# Shaping a nanobody against an HPt domain

The target was an HPt domain-containing protein from Gilvibacter, possibly just one domain of it. Its site was largely helical, with hydrophobic side chains among polar and charged ones.

Target sequence: MEQPNLDYLKEISDGQPEVIAQFVGIIKEEFPGEFEQYQQLMKEKDWQHAAAMVHKLKHKISILGLKEGRAVAVTHEDALKGGDYQHSEAFAAVLNKIEVFLKDK

Starting nanobody, numbered sequentially along the chain: QVQLVESGGGLVQPGGSLRLSCAASGITFDVLAMGWYRQAPGKQRELVARSFIFGVTLYADSVKGRFTISRDNDKSTVYLQMNSLKPEDTAVYYCNIKELDGPEPRLLDSWGQGTQVTVSS

In silico complex, binder last:
């Protein structure tokens, strides 16, 4: 079962700790609000804006090395554009992994 | 196929300025970073500046305070404003883009052909 990691961030930063710390800091600052906003949009059944938020979150999912999570995000985003929310629990599970990961940083 | 076209190089006196541009086309995946490397004759290629996703930037110590990297995401273009140029800045400057290939997740590097910057008295 895959877990969030910093491998891509380490590679694009040439392993420099200051750069990695900046990335982690930005993600920690932005992600909680993005997650909360996503949840609110889903509650309101605002599928189009929820899909836009999934698109934004996909970038954080990708850079944190969640290959399977990115595939879930792509599928969920496309489904939401058509009003189909069947992937919402799978996507929420991906976001919960990131939330847990960020608490330890 | 990603194609990178650098421009803005040339000959300049010490203390002068140049602005390098790199226009990218054929990008199909998420761009995680765009930046500039340089290589002087007989030396290893070194990072000059890199602009990352989420607004993070990195500069080589030798250029901090003199060079500024910026991006125009609408035009898929990265710029390097070079001020207070010194003879040791003489090199071929290469544009680089790092993409994340989503279907087979791996990082992909693309490089330009380079533009010559010469700083001479």
């Amino acid at each position: 079962m895959e877990q969030p990691n910093l491998d891509y961030l380490k590679e694009i930063s040439d392993g420099q700790p200051e750069v990695i710390a900046q990335f982690v800091g930005i993600i920690k600052e932005e992600f909680p609000g993005e997650f909360e906003q996503y949840q609110q949009l889903m509650k309101e059944k605002d599928w189009q804006h929820a899909a836009a938020m999934v698109h934004k979150l996909k970038h954080k999912i990708s850079i944190l090395g969640l290959k399977e999570g990115r595939a879930v995000a792509v599928t969920h985003e496309d489904a939401l554009k058509g009003g189909d929310y069947q992937h919402s629990e799978a996507f929420a599970a991906v976001l919960n992994k990131i939330e847990v990961f960020l608490k330890d940083k | 196929q990603v194609q990178l076209v650098e421009s803005g190089g040339g000959l300049v006196q010490p203390g002068g300025s140049l602005r390098l541009s790199c226009a990218a086309s054929g990008i199909t995946f998420d761009v995680l970073a765009m930046g500039w490397y340089r290589q002087a004759p007989g030396k290893q290629r070194e990072l000059v500046a890199r602009s990352f996703i989420f607004g993070v930037t990195l500069y080589a110590d030798s250029v901090k305070g003199r060079f500024t990297i910026s991006r125009d995401n609408d035009k898929s273009t990265v710029y390097l404003q070079m001020n207070s140029l010194k003879p040791e800045d003489t090199a071929v400057y290469y544009c680089n883009i790092k993409e994340l290939d989503g279907p087979e997740p791996r990082l992909l590097d693309s490089w330009g052909q380079g533009t010559q910057v010469t700083v001479s008295s």

All structures and binding outcomes here were computed predictions, not laboratory measurements.

Initially, the binder's CDR1 loop reached target Arg70, CDR2 lay against target Ile12 and Phe23, and CDR3 covered target Tyr8. Each variant was built on the incumbent, the best design so far, and compared with it. Substituted residues always belong to the binder, and their contact partners to the target.

## 1. Positions 56 and 107

Isoleucine in place of both Val56 and Leu107 ranked higher, giving a new incumbent. Ile56 kept target Gln22 and Phe23 and added Ile26, while Ile107 gave up Ile12. The extra carbon at 56 may have covered more hydrophobic surface, though neither substitution was tested alone.

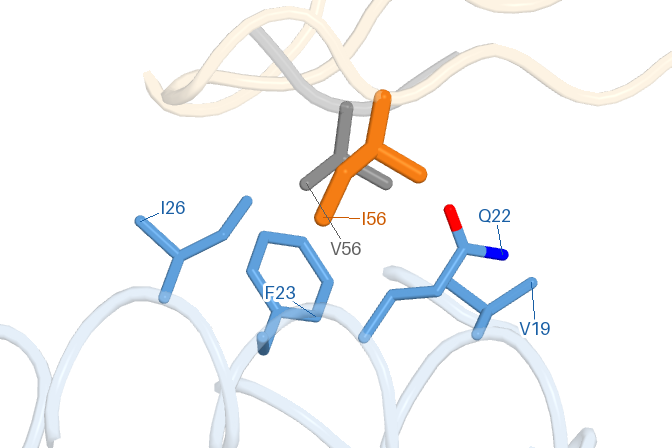
Isoleucine (orange) in place of Val56 (gray), with target Val19, Gln22, Phe23 and Ile26 (blue). Throughout, dashed lines are the polar contacts of just the one model drawn; the text follows the consensus of the predictions, so the two can differ.

## 2. Position 30

With leucine in place of Asp30, the variant ranked higher and was carried forward. Both side chains rested against target His59, but binder Phe29 now met target Lys58, Ser62 and Arg70. Leucine perhaps helped CDR1 settle against that helix.

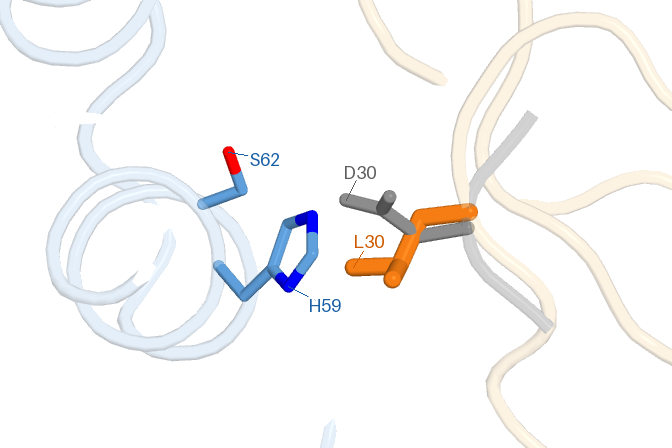
Leucine in place of Asp30, with target His59 and Ser62.

## 3. Positions 30, 52, 106 and 107

Phenylalanine in place of Leu30, glutamate of Phe52, tyrosine of Arg106 and threonine of Ile107 together ranked far lower. Phe30 added target Ile63, but position 52 lost Ser13 and Val19, and 107 lost Glu11. Placing a carboxylate against nonpolar Ile12 and Phe23 was one plausible cost.

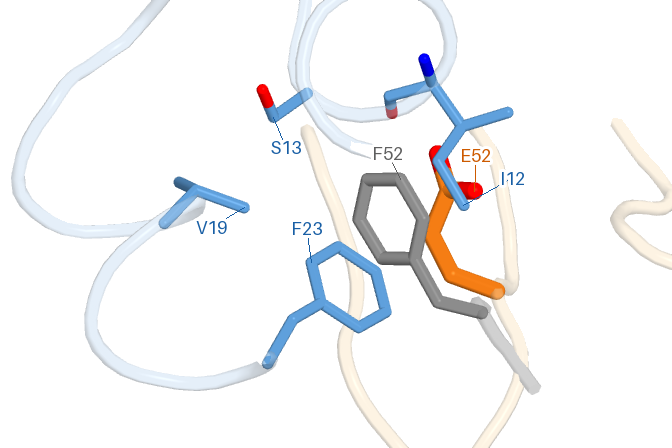
Glutamate in place of Phe52, with target Ile12, Ser13, Val19 and Phe23.

## 4. Positions 30 and 52

Serine in place of Leu30, paired with isoleucine in place of Phe52, ranked lower. Ser30 no longer held target His59, and Ile52 fell short of Ser13 and Val19. Either smaller side chain could have contributed.

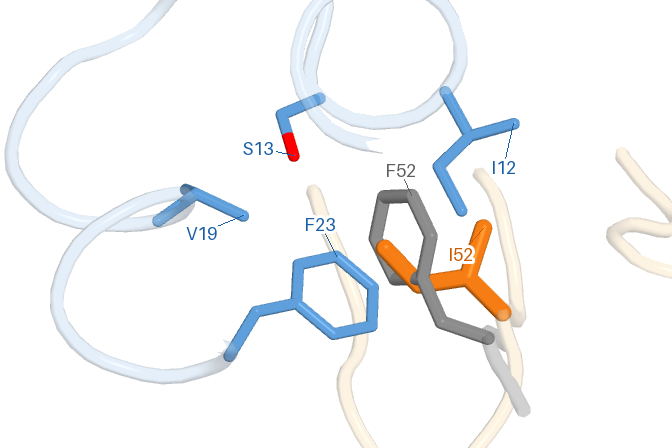
Isoleucine in place of Phe52, with target Ile12, Ser13, Val19 and Phe23.

## 5. Positions 58 and 105

Arginine in place of Leu58 and glutamate in place of Pro105 ranked about level, so the incumbent stayed. Arg58 retained target Val19 and added a hydrogen bond to Gln22. Glu105 lost Arg70 but preserved the backbone hydrogen bond to Tyr8, possibly the more important contact.

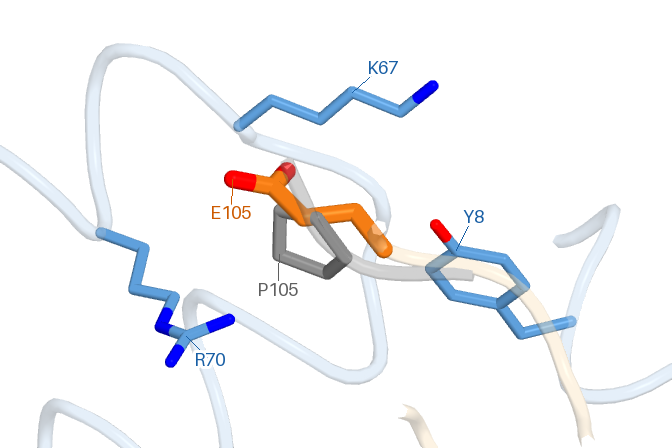
Glutamate in place of Pro105, with target Tyr8, Lys67 and Arg70.

## 6. Position 30

Glutamate in place of Leu30 ranked lower. It stayed against target His59 and gained a hydrogen bond to Ser62, while binder Phe29 lost its packing. The new bond apparently did not repay the rearrangement in this background.

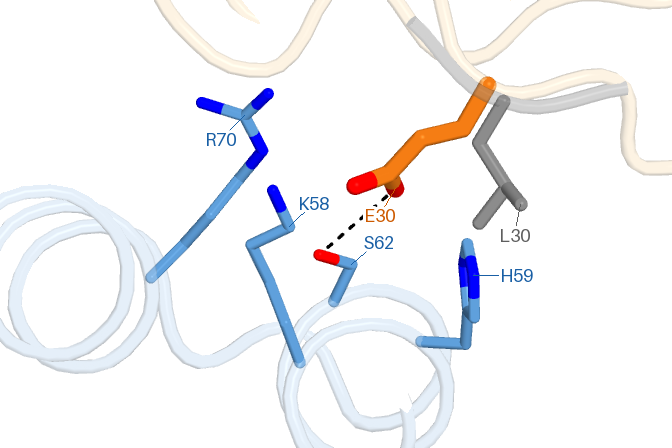
Glutamate in place of Leu30, with target Lys58, His59, Ser62 and Arg70.

## 7. Positions 29 and 107

A lower rank followed from glutamate in place of Phe29 and arginine in place of Ile107. Glu29 exchanged aromatic packing for a salt bridge to target Arg70. Arg107 left Tyr8 and only grazed Glu11, and binder Pro105 lost its hydrogen bond. Weaker coverage of Tyr8 may have outweighed the charge pairing.

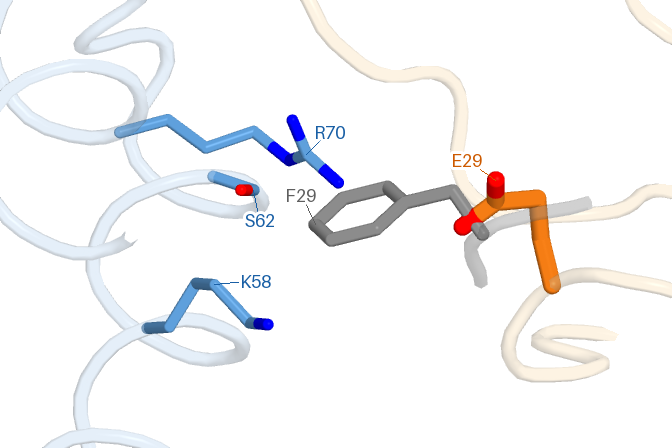
Glutamate in place of Phe29, with target Lys58, Ser62 and Arg70.

## 8. Positions 32, 52, 56 and 106

This variant put isoleucine in place of Leu32, tyrosine of Phe52, serine of Ile56 and glycine of Arg106, and ranked far lower. Hydrogen bonds formed from Tyr52 to target Ile12's backbone, Ser56 to Gln22, and Gly106 to Tyr8. However, position 32 lost Ile63, and 56 lost Phe23 and Ile26. Polar contacts, which compete with water, seemed a poor trade for hydrophobic burial.

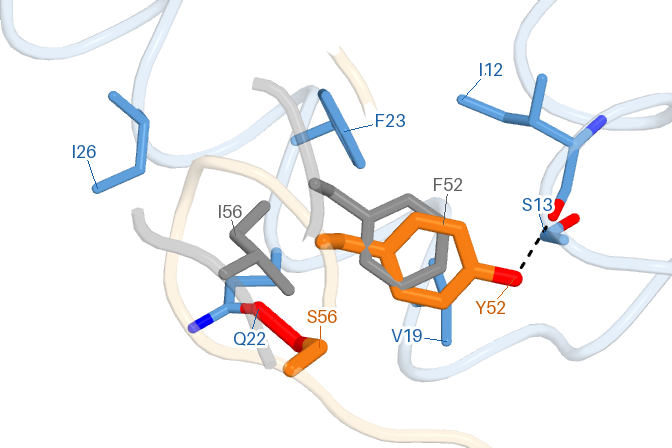
Tyrosine in place of Phe52 and serine of Ile56, with target Ile12, Gln22, Phe23 and Ile26.

## 9. Positions 52 and 54

Proline in place of Phe52 and methionine in place of Phe54 ranked far lower. Pro52 kept only target Ile12 and Phe23, while Met54 lost Ile26 and Ile63. Proline may have strained CDR2, and flexible methionine may have filled the ring's space poorly.

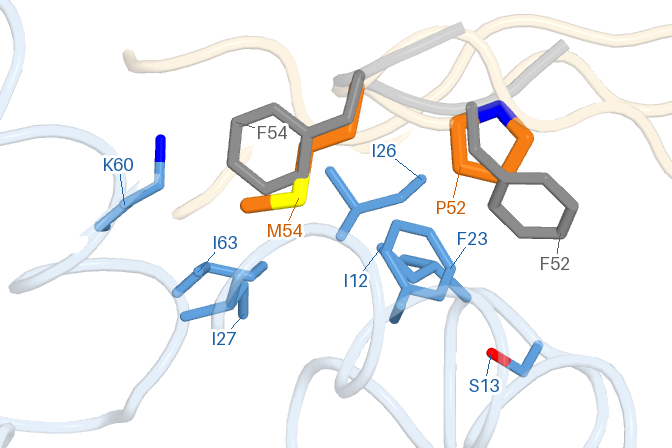
Proline in place of Phe52 and methionine of Phe54, with target Ile12, Phe23, Ile26 and Ile63.

## 10. Positions 52 and 100

With leucine in place of Phe52 and asparagine in place of Leu100, the design ranked far lower. Leu52 retained target Ile12 and Phe23 but not Ser13 or Val19. Asn100 traded packing against Tyr8 and Ser62 for a hydrogen bond to Ser62's backbone. Lost nonpolar contact was a likely cause.

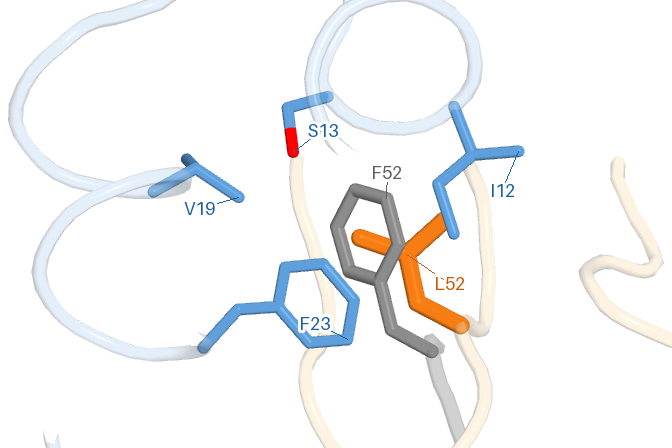
Leucine in place of Phe52, with target Ile12, Ser13, Val19 and Phe23.

## 11. Position 102

Leucine in place of Gly102 ranked lower. A backbone hydrogen bond to target Arg70 gave way to side-chain packing, and binder Phe29 disengaged. This part of CDR3 may have needed glycine's small size or backbone freedom.

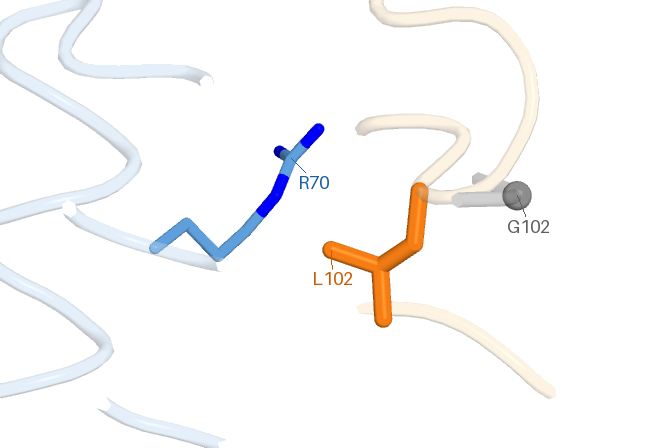
Leucine in place of Gly102, with target Arg70.

## 12. Positions 30, 52, 103 and 105

Glutamate in place of Leu30, leucine of Phe52, alanine of Pro103 and glycine of Pro105 together ranked higher, and all entered the incumbent. Glu30 hydrogen-bonded to target His59, Leu52 held Ile12 and Phe23, Ala103 brushed Lys67 and Arg70, and Gly105 kept the bond to Tyr8. Binder Ile53 gained target Ile12, although binder Asp109 approached the like-charged Glu11.

Removing the prolines perhaps relaxed CDR3, but no substitution could be credited individually, and Glu30 alone had ranked lower. Phe29 disengaged here too, so its packing appeared dispensable. Tolerance of Leu52 also made Asn100 the likelier problem in variant 10.

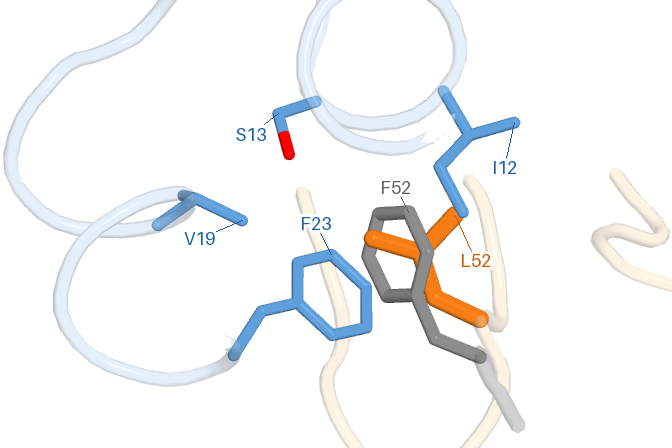
Leucine in place of Phe52, with target Ile12, Ser13, Val19 and Phe23.

## 13. Positions 54 and 102

Aspartate in place of Phe54 and methionine in place of Gly102 ranked far lower. The pose shifted, with Met102 against target Lys67 and Arg70. Asp54 abandoned Phe23, Ile26, Ile27 and Ile63, forming a salt bridge with Lys60 but nearing the target's own Glu30. Losing a hydrophobic anchor plausibly dominated.

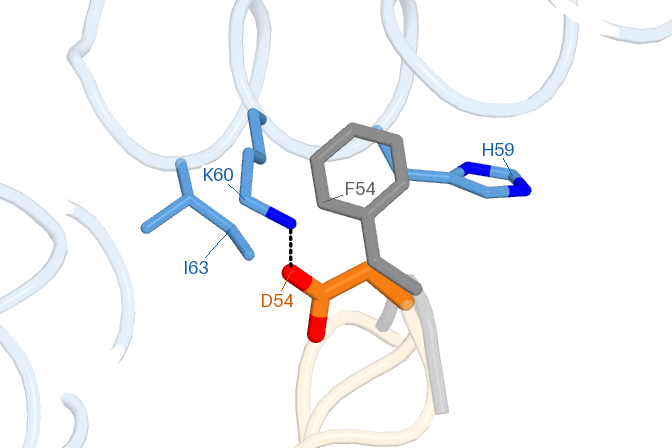
Aspartate in place of Phe54, with target His59, Lys60 and Ile63, the old binder overlaid on the new pose.

## 14. Positions 52, 54, 102 and 104

The variant with tyrosine in place of Leu52, leucine of Phe54, proline of Gly102 and arginine of Glu104 ranked lower. Tyr52 reached target Ser13 and Val19 and bonded to Ile12's backbone. Leu54 lost Ile63, Pro102 leaned on Arg70, and Arg104 found no lasting partner. A smaller anchor or stiffer loop may have outweighed the added contacts.

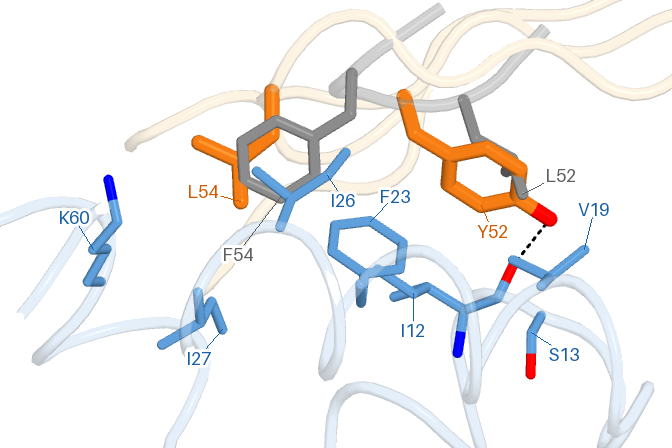
Tyrosine in place of Leu52 and leucine of Phe54, with target Ile12, Phe23, Ile26 and Ile27.

## 15. Position 105

Glutamate in place of Gly105 ranked lower. It touched target Lys67 but approached the negative Glu2 and lost the backbone bond to Tyr8. Glutamate had been tolerated in variant 5, where that bond survived, suggesting that its loss or the new repulsion mattered.

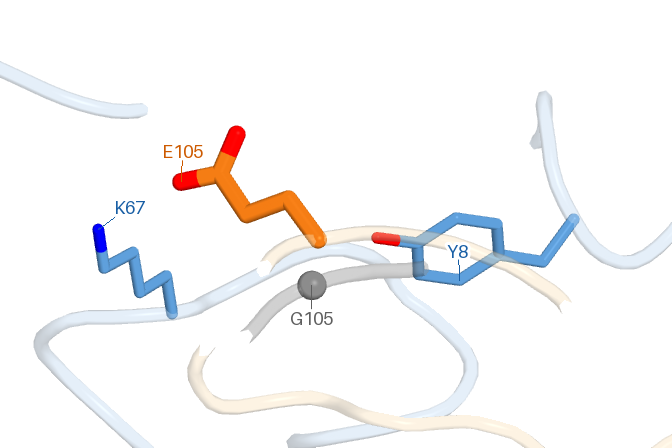
Glutamate in place of Gly105, with target Tyr8 and Lys67.

## 16. Position 58

Asparagine in place of Leu58 left the rank essentially unchanged and was not kept. Packing against target Ser13 and Val19 dwindled to glancing contact with Gln16 and Val19. Binder Arg50 perhaps compensated through a salt bridge to target Asp14 and a hydrogen bond to Gln16.

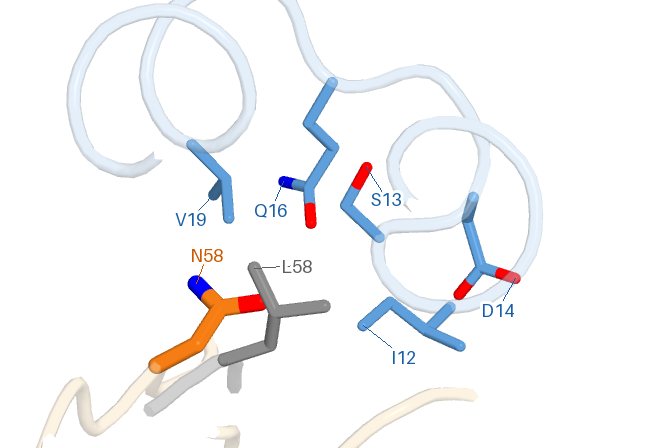
Asparagine in place of Leu58, with target Ser13, Asp14, Gln16 and Val19.

## 17. Positions 52, 53, 56 and 107

Phenylalanine in place of Leu52, aspartate of Ile53, serine of Ile56 and alanine of Ile107 ranked far lower. The binder could not be placed reliably, so its new contacts were unknown. Ile53 had lain against target Ile12, Phe23 and Ile63, probably poor surroundings for a charge, and positions 56 and 107 also lost nonpolar bulk.

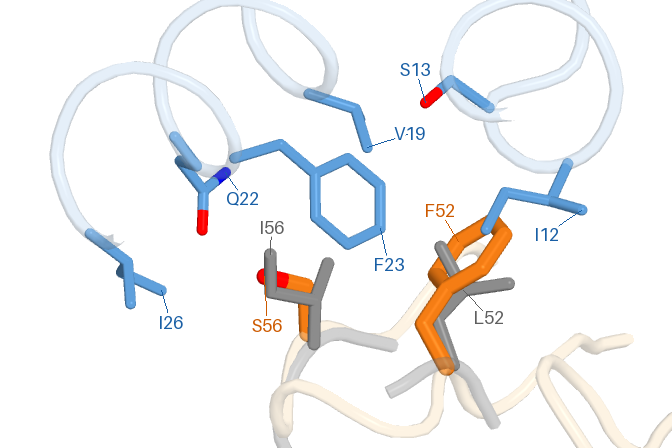
Phenylalanine in place of Leu52 and serine of Ile56, overlaid on the earlier pose, with target Ile12, Gln22 and Phe23.

## 18. Positions 32 and 106

With phenylalanine in place of Leu32 and asparagine in place of Arg106, the rank was lower. Phe32 added target Tyr8 and Ile63 to Ile12, while position 106 still only skimmed Tyr8. The contacts did not explain the decline.

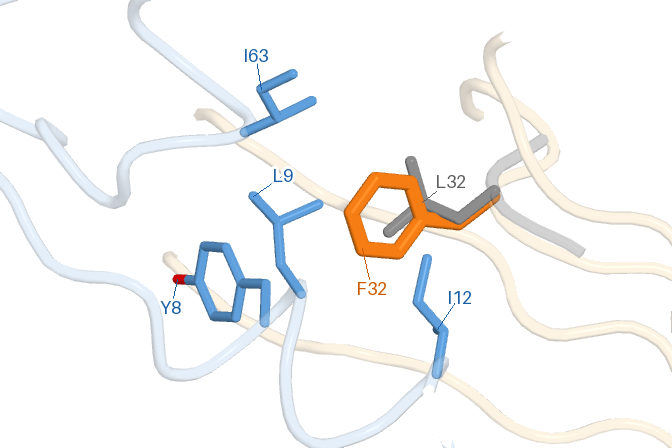
Phenylalanine in place of Leu32, with target Tyr8, Leu9, Ile12 and Ile63.

## What the predictions favored

Variant 12 was the best design overall and ranked far higher than the start. It carried Glu30, Leu52, Ile56, Ala103, Gly105 and Ile107.

Final sequence: QVQLVESGGGLVQPGGSLRLSCAASGITFEVLAMGWYRQAPGKQRELVARSLIFGITLYADSVKGRFTISRDNDKSTVYLQMNSLKPEDTAVYYCNIKELDGAEGRILDSWGQGTQVTVSS

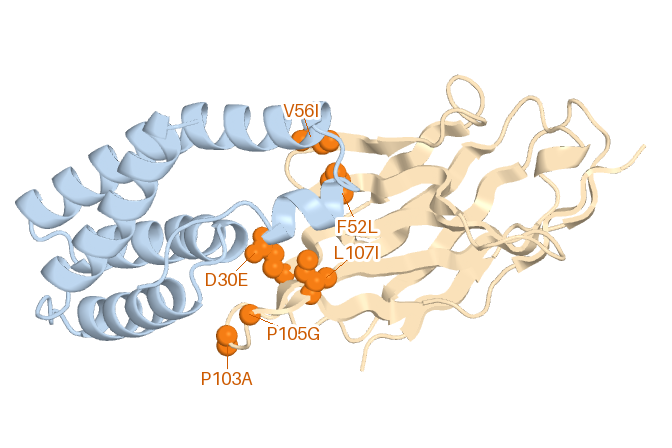
The final complex, with the target pale blue, the binder pale orange and side chains differing from the start as orange spheres.

The predictions favored a hydrophobic CDR2 over target Ile12, Phe23, Ile26, Ile27 and Ile63, with phenylalanine at binder position 54, isoleucines at 53 and 56, and leucine or phenylalanine at 52. In CDR3, they favored Leu100 and Ile107 against target Tyr8, a backbone hydrogen bond from 105 to that tyrosine, and glycine at 102. Binder position 58 tolerated polar residues, while the choice at 30 seemed to depend on context.

Mostly through combined substitutions, the predictions argued against charges at binder positions 52 to 54, small or polar side chains at 56, 100 and 107, and giving up central hydrophobic packing to gain a hydrogen bond or salt bridge.